# Reshaping an antibody interface with pyruvate kinase

The starting design was an antibody Fv lying across an acidic, strand-rich surface of an Alkalihalophilus pyruvate kinase sequence, possibly a single domain. Every structure and binding effect here was computed, not measured.

Target: MEKYTVDRIEDGQMAVLLKRDDEKISKDVSLDDLPKGISEGDILSIRFDEQGNIVQAKILKVEKEAALKKANDLLEKLRNKNKKS

Starting design: VH: DVQLQESGPSLVKPSQTLSLTCSVTGDSITSGGWSWIRKFPGNRLEYMGYVSYQGRILYNPSLKSRISITRDTSKNQYYLDLNSVTTEDTATYYCANRALSYWGQGTLVTVSA VL: DIVLTQSPATLSVTPGNSVSLSCRASQSVSKSLHWYQQKSHESPRLLIKFTSKLQSGIPSRFSGSGSGTDFTLSINSVETEDFGMYFCQQSSQFPYTFGGGTKLEIK

Co-folded model of the target and the binder:
Amino acid sequence: MEKYTVDRIEDGQMAVLLKRDDEKISKDVSLDDLPKGISEGDILSIRFDEQGNIVQAKILKVEKEAALKKANDLLEKLRNKNKKS
Amino acid sequence: DVQLQESGPSLVKPSQTLSLTCSVTGDSITSGGWSWIRKFPGNRLEYMGYVSYQGRILYNPSLKSRISITRDTSKNQYYLDLNSVTTEDTATYYCANRALSYWGQGTLVTVSA
Amino acid sequence: DIVLTQSPATLSVTPGNSVSLSCRASQSVSKSLHWYQQKSHESPRLLIKFTSKLQSGIPSRFSGSGSGTDFTLSINSVETEDFGMYFCQQSSQFPYTFGGGTKLEIK
Repeated sequence: MEKYTVDRIEDGQMAVLLKRDDEKISKDVSLDDLPKGISEGDILSIRFDEQGNIVQAKILKVEKEAALKKANDLLEKLRNKNKKS
Repeated sequence: DVQLQESGPSLVKPSQTLSLTCSVTGDSITSGGWSWIRKFPGNRLEYMGYVSYQGRILYNPSLKSRISITRDTSKNQYYLDLNSVTTEDTATYYCANRALSYWGQGTLVTVSA
Repeated sequence: DIVLTQSPATLSVTPGNSVSLSCRASQSVSKSLHWYQQKSHESPRLLIKFTSKLQSGIPSRFSGSGSGTDFTLSINSVETEDFGMYFCQQSSQFPYTFGGGTKLEIK
């Protein structure tokens, strides 16, 4: 399972995927091969077969929520740092 | 409908920079991604690179040290600069959207002394 | 880079007959293989995306099939307006690449 960000959905039929650990790796995939209801910015966990076909793909809601929590925690740290001055 | 139009010089001398403009009408360039493609004599096509709607750039590694793609959102234009050209860069240059469903008419650029 | 090999280089056909154009990839491109037509002095025209998805405005006599490394563009009952160059293109792995083309000409 590899993680990809949905960078763009084009022409209502194509998703541009960027590999999360190396965004120089870009793939075009058909929306028909992805879970319904994906949006730009979604993080996907994808398993590819030996031919590069998507055989499993899922939206990582937990990872999106964890990233939001990290951002909120950082913002709160910055607010508390300002109060000490 | 989206329309793309290439403009720039048709003749460039070796060692100079080839500079082309793509003018986009019918949509904002910030709403999509945009590509440059070239076709050599003998019908060989090469994908040169693209700029994403967020401004992210990918270049074909074969051109990485020589190519620059930029955009001007106020003019709704994006640009190709190819440095240090040789006669091997003689080609018809196309601009196109990221999905390659809309293409400009193409402009032939000849590199000759 | 992924090499796309198109065959034959030239295909002569009498209008009304059917043809198949081949595109073979040096490694799997899954279904991310697209077909374009280019007539003399025109820009490429997208025919088919993702192996078999016929694009809006393209006649239904065009169809595509295959997966992985072997792909085919089929034209049922070729019409005179179909003559020109045909290119395949992959977008499975950057840099994206094109095949060398097949010229479809009148017999």

The heavy chain covered the target's Asp7, Arg8, Glu10 and Asp11, while the light chain followed its Ser26 to Ser30 strand and reached Asp32 and Asp33. Both chains met the target's Asp28.

Numbering is sequential along each chain. Antibody residues carry a heavy-chain or light-chain label, and unlabelled residues are the target's.

## Round 1: heavy-chain S101D

Heavy-chain Ser101, in CDR-H3, hydrogen-bonded to Asp11. With aspartate there, computed binding went down, and the starting design remained the running best. No reliable pose emerged, plausibly because two carboxylates now faced each other.

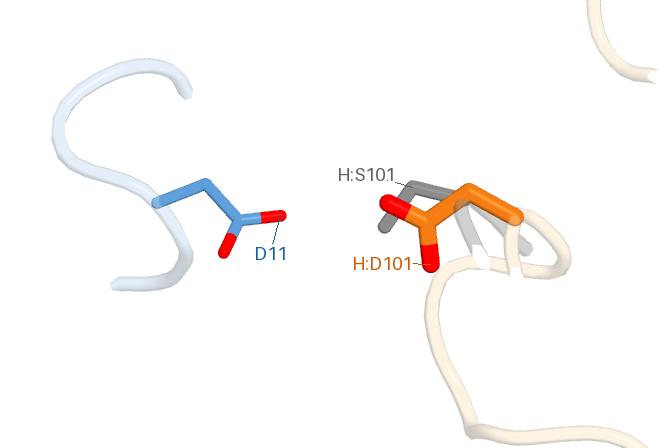
Heavy-chain S101D beside Asp11, with the old side chain gray, the new one orange and target residues blue. Throughout, dashed lines are the polar contacts of just the one model drawn; the description keeps to bonds found in a majority of the models.

## Round 2: heavy-chain N97L

Heavy-chain Asn97, also in CDR-H3, had no consistent contact with the target. Leucine lowered computed binding and was not kept. It found no steady partner either, and although two contacts appeared elsewhere, nothing in the contacts explained the decline.

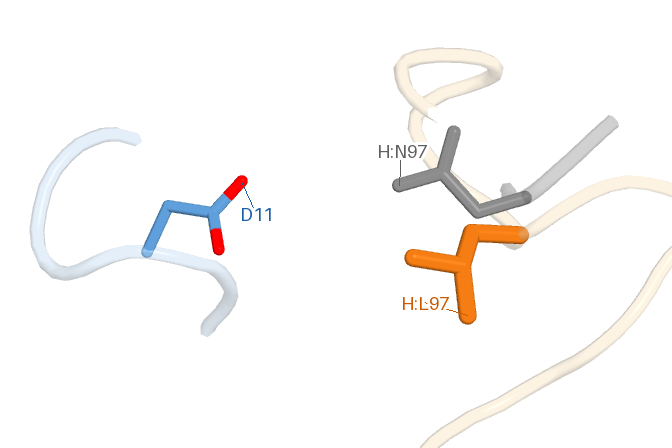
Heavy-chain N97L with the target's Asp11.

## Round 3: light-chain K31R

In CDR-L1, light-chain Lys31 formed a salt bridge with Asp33. Computed binding held about level with arginine, so lysine stayed. The arginine lost the bridge and only grazed Asn53, suggesting that this charge pair contributed little.

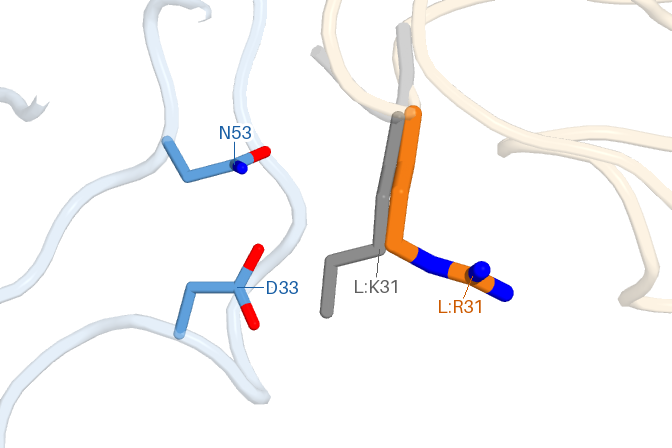
Light-chain K31R with the target's Asp33 and Asn53.

## Round 4: heavy-chain Y53S

Heavy-chain Tyr53, in CDR-H2, rested against Asp7 and hydrogen-bonded to its backbone. Computed binding went up with serine, giving a new running best. The serine merely brushed Arg8, so new contacts did not explain the gain; perhaps the bulky ring had been an awkward fit.

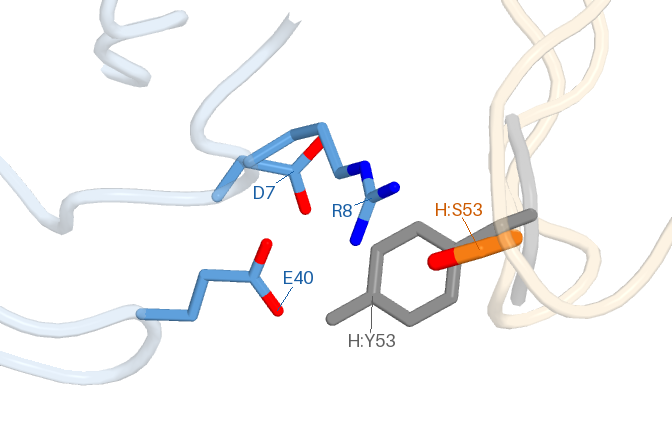
Heavy-chain Y53S with the target's Asp7, Arg8 and Glu40.

## Round 5: light-chain S91A, S92G and F94T

All three replacements lay in CDR-L3. Light-chain Ser91 held Asp28 through backbone and side chain, light-chain Ser92 skimmed Ser26 and Lys27, and light-chain Phe94 shared a backbone hydrogen bond with Ser26.

Together they sent computed binding down and were discarded. The glycine bonded to Lys27 and the threonine added bonds to the Lys24 and Ser26 backbone, but the alanine lacked the hydroxyl that had engaged Asp28. Contacts with Glu23 and Gln13 also disappeared, so no single cause stood out.

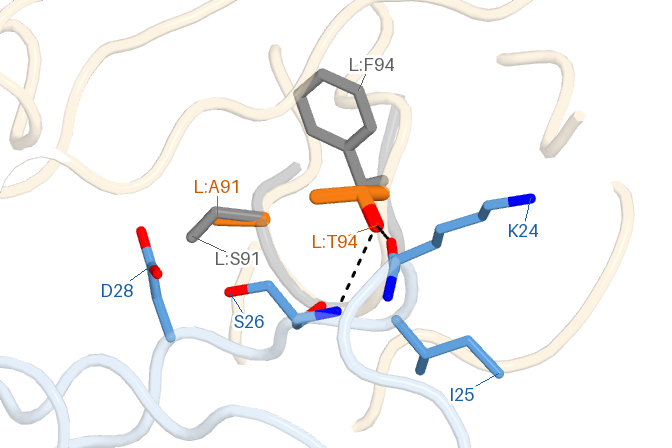
Light-chain F94T and S91A with the target's Lys24, Ile25, Ser26 and Asp28.

## Round 6: light-chain S91I

This time light-chain Ser91, with its two hydrogen bonds to Asp28, was replaced alone. Computed binding fell sharply, and serine stayed. The complex could not be placed with confidence, probably because a branched hydrocarbon crowded the carboxylate while offering it no hydrogen bond.

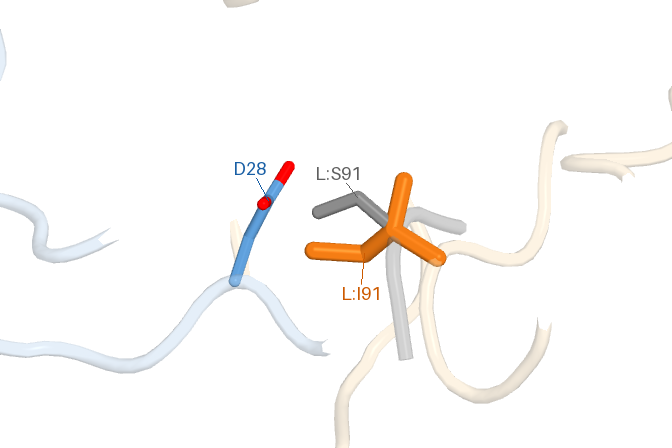
Light-chain S91I with the target's Asp28.

## Round 7: heavy-chain G33H

Heavy-chain Gly33, in CDR-H1, made a backbone hydrogen bond to Glu10. Histidine raised computed binding and joined the running best. Its ring lay against Asp7 and Arg8, apparently filling space that glycine had left empty. Nearby, heavy-chain Arg56 shifted from Glu23 to a salt bridge with Asp7, and the heavy-chain Ala99 backbone bonded to Glu10.

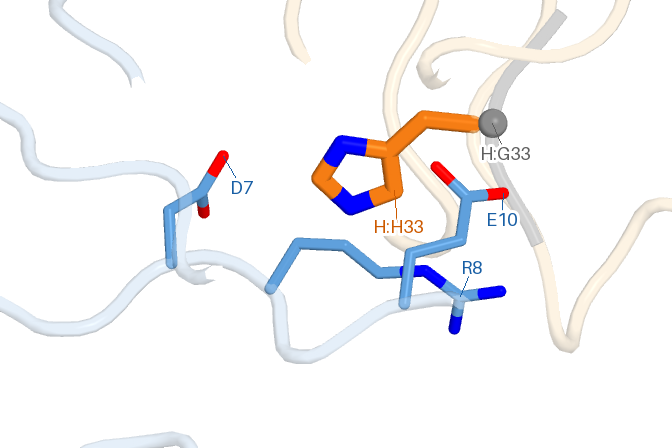
Heavy-chain G33H with the target's Asp7, Arg8 and Glu10.

## Round 8: heavy-chain A99S and light-chain S92M

Heavy-chain Ala99, in CDR-H3, touched Glu10 and Met14 and bonded to the former through its backbone. Light-chain Ser92 had only glancing contact with Ser26 and Lys27.

Up went computed binding, and both replacements were carried forward. The new serine added hydrogen bonds to Glu10 and Asp11, while the methionine leaned on Lys27 and bonded to it through its backbone. A hydroxyl suits carboxylates and methionine suits lysine's greasy stem, so either could have helped.

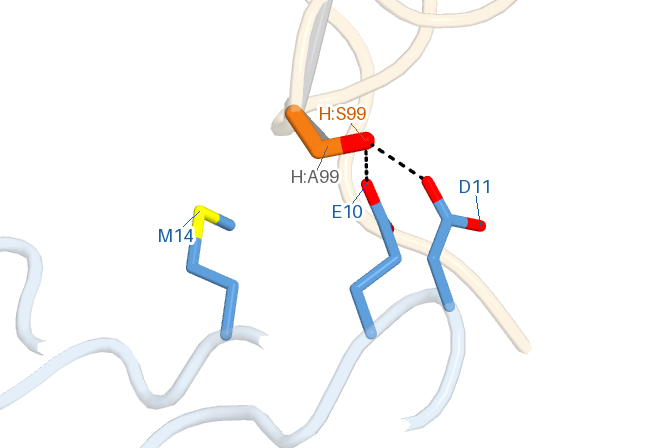
Heavy-chain A99S with the target's Glu10, Asp11 and Met14.

## Round 9: heavy-chain N97S, light-chain S91R and M92A

By now heavy-chain Asn97 hydrogen-bonded to Glu10. Light-chain Ser91 still held Asp28, and light-chain Met92 lay against Lys27. Replacing all three brought a steep drop in computed binding, and none was kept. No dependable pose remained. Arginine may have been too large beside Asp28 despite its complementary charge, though its effect was not isolated.

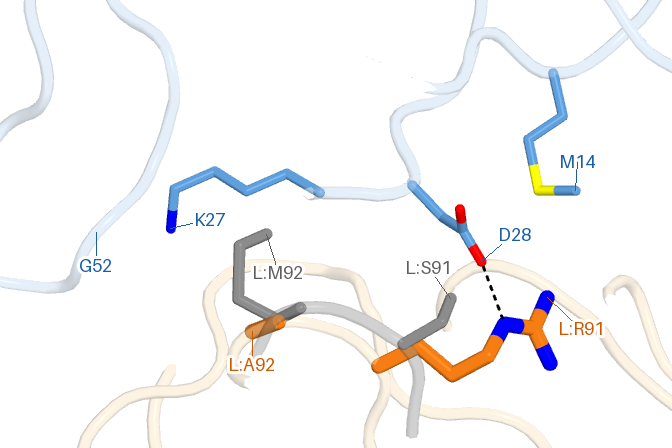
Light-chain S91R and M92A with the target's Met14, Lys27, Asp28 and Gly52.

## Round 10: heavy-chain S99R, light-chain S30G and K53P

Heavy-chain Ser99 bonded to Glu10 and Asp11. Light-chain Ser30, in CDR-L1, touched Gly52 and bonded to Asn53, while light-chain Lys53, in CDR-L2, paired with Asp32.

Computed binding went far down, leaving the running best unchanged. The pose became uncertain. Crowding by arginine, lost polar contacts or a loop distorted by proline could each have contributed.

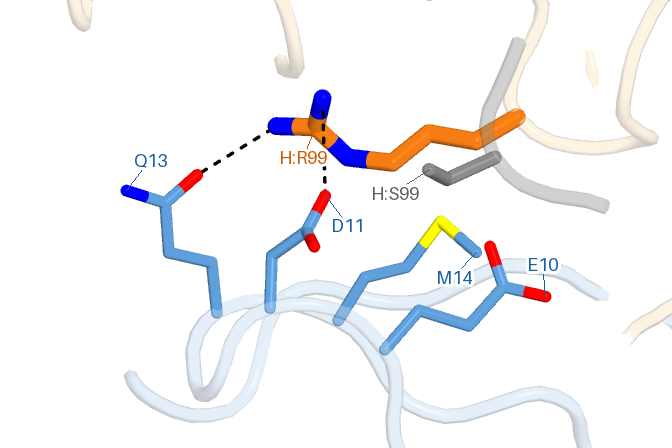
Heavy-chain S99R with the target's Glu10, Asp11, Gln13 and Met14.

## Round 11: heavy-chain S99H, light-chain K49Q and Q55L

Heavy-chain Ser99 sat among Glu10, Asp11 and Met14. Two other residues met Gln13: light-chain Lys49, from the framework, by packing, and light-chain Gln55, from CDR-L2, by a hydrogen bond.

The trio was dropped after a large fall in computed binding. No trustworthy pose was found. Histidine may have overfilled the serine's site, but leucine also removed a polar partner for Gln13.

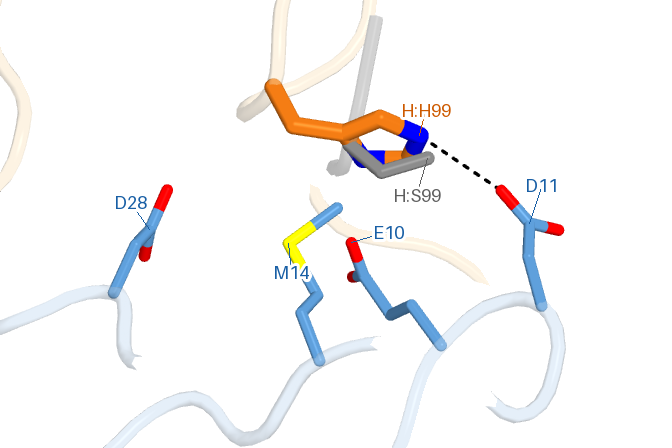
Heavy-chain S99H with the target's Glu10, Asp11, Met14 and Asp28.

## Round 12: heavy-chain R56N, light-chain S30D and F50I

Heavy-chain Arg56, in CDR-H2, paired with Asp7 and touched Leu18, and light-chain Ser30 bonded to Asn53. Light-chain Phe50, in CDR-L2, spread across Met14, Asp28, Val29 and Ser30.

Computed binding plunged, and the running best stood. The variant had no convincing pose. It had given up a positive charge and a broad ring while adding an acid near an acidic surface, all plausible penalties.

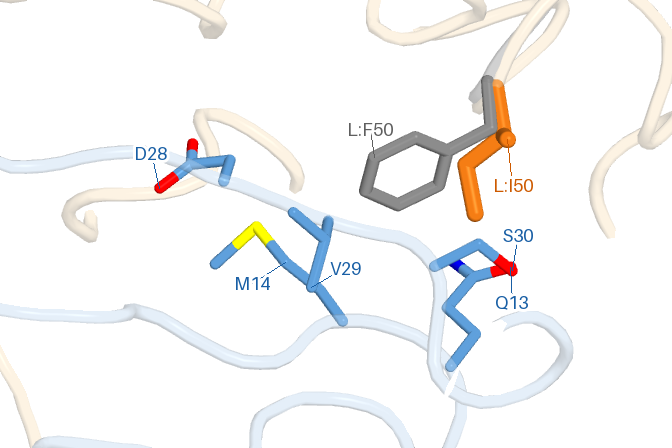
Light-chain F50I, drawn in the earlier design's pose, with the target's Gln13, Met14, Asp28, Val29 and Ser30.

## Round 13: heavy-chain R56F

Here heavy-chain Arg56, the partner of Asp7 and Leu18, changed alone. Phenylalanine drove computed binding steeply down, so arginine remained. The ring settled against Leu18 and Glu23, but the Asp7 salt bridge vanished, along with contacts from heavy-chain Asn97 and heavy-chain Arg98 to Glu10. The added packing apparently could not repay those losses.

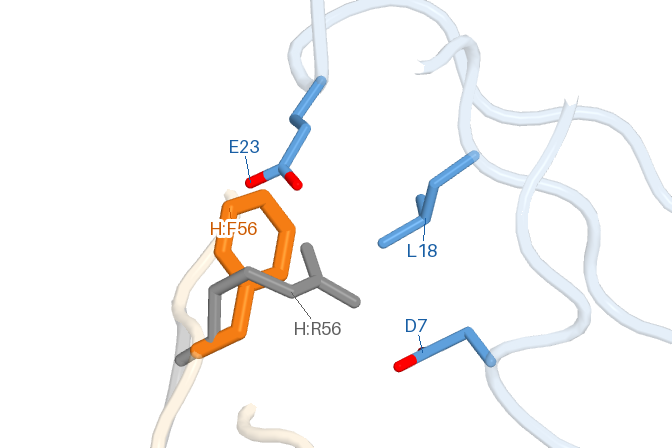
Heavy-chain R56F with the target's Asp7, Leu18 and Glu23.

## Round 14: heavy-chain Q54R and R56F, light-chain Y96S

Heavy-chain Gln54, in CDR-H2, had no steady partner, while heavy-chain Arg56 still bridged to Asp7. Light-chain Tyr96, in CDR-L3, packed against Ser26 and hydrogen-bonded to it.

Computed binding rose, and all three entered the running best. The new arginine formed salt bridges with Asp7 and Glu23, the phenylalanine covered Leu18 and Glu23, and the serine made no lasting contact. Restoring a positive charge beside Asp7 probably made the phenylalanine affordable, although light-chain Y96S may also have mattered.

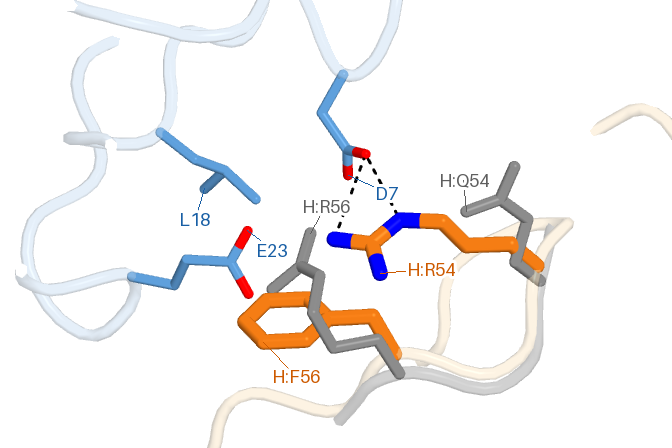
Heavy-chain R56F and Q54R with the target's Asp7, Leu18 and Glu23.

## Round 15: heavy-chain Y50S and light-chain F50H

Heavy-chain Tyr50, in CDR-H2, lightly touched Asp7, Val16, Leu18 and Ser26. Light-chain Phe50 covered Met14 and the stretch from Asp28 to Ser30.

A heavy loss of computed binding ruled the pair out. No pose was well supported. Histidine may have been too polar for the Met14 and Val29 patch, or removing the tyrosine may have left a cavity.

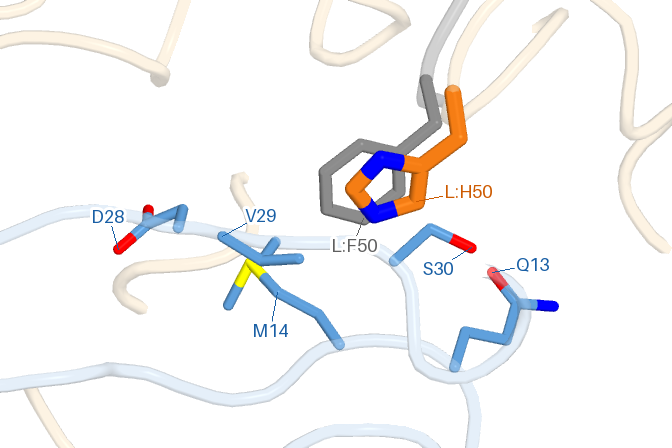
Light-chain F50H with the target's Gln13, Met14, Asp28, Val29 and Ser30.

## Round 16: heavy-chain S31N and R98K

Heavy-chain Ser31, in CDR-H1, bonded to Arg8 through its backbone. Heavy-chain Arg98, in CDR-H3, paired with Asp28, touched Val16 and made a backbone bond to Glu10.

Computed binding hardly moved, and neither replacement was adopted. Both new residues preserved those contacts, and the lysine also reached Met14. Retaining the backbone bonds and positive charge seemed sufficient.

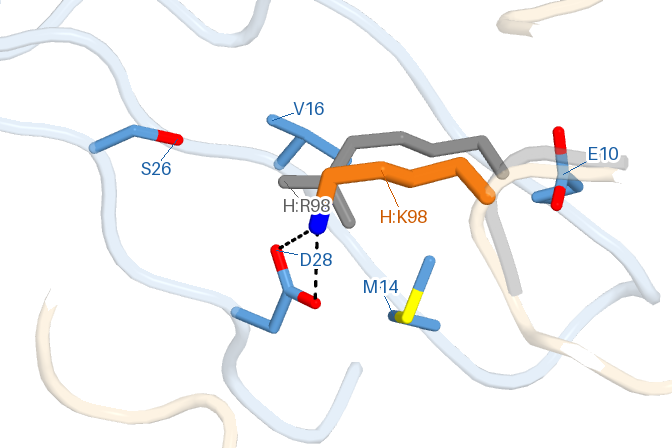
Heavy-chain R98K with the target's Glu10, Met14, Val16, Ser26 and Asp28.

## The final design

The overall best came from round 14, carrying heavy-chain G33H, Y53S, Q54R, R56F and A99S with light-chain S92M and Y96S. Its computed binding stood far above the start, and its interface was predicted with confidence.

Final design: VH: DVQLQESGPSLVKPSQTLSLTCSVTGDSITSGHWSWIRKFPGNRLEYMGYVSSRGFILYNPSLKSRISITRDTSKNQYYLDLNSVTTEDTATYYCANRSLSYWGQGTLVTVSA VL: DIVLTQSPATLSVTPGNSVSLSCRASQSVSKSLHWYQQKSHESPRLLIKFTSKLQSGIPSRFSGSGSGTDFTLSINSVETEDFGMYFCQQSMQFPSTFGGGTKLEIK

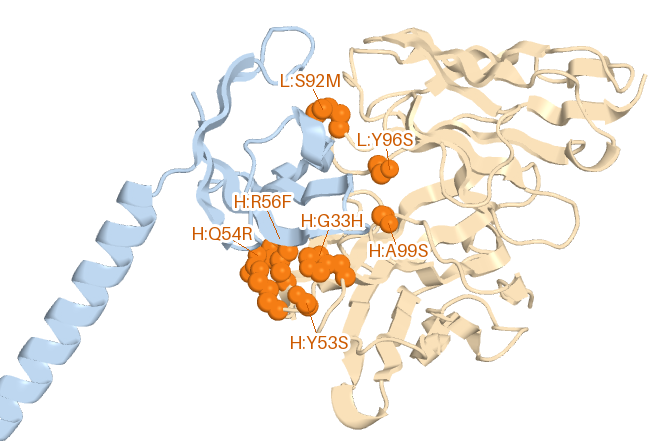
The final complex, with the target pale blue, the binder pale orange and side chains that differ from the start as orange spheres.

## What this target wants

The predictions favored small hydroxyl side chains at heavy-chain 99 and 101, facing Glu10 and Asp11, and at light-chain 91, facing Asp28. They also favored positive charges reaching Asp28 from heavy-chain 98, where arginine or lysine served, and Asp7 from heavy-chain 54 or 56.

Packing in the best model came from heavy-chain His33 on Asp7 and Arg8, heavy-chain Phe56 on Leu18, light-chain Met92 on Lys27, and light-chain Phe50 over Met14 and Val29. Serine was preferred to tyrosine at heavy-chain 53.

The predictions argued against an acid beside Asp11, leucine at heavy-chain 97, bulk at light-chain 91, and leaving Asp7 without a charged partner. Enlarging heavy-chain Ser99 or replacing light-chain Phe50 also looked risky, though both were tested only alongside other replacements.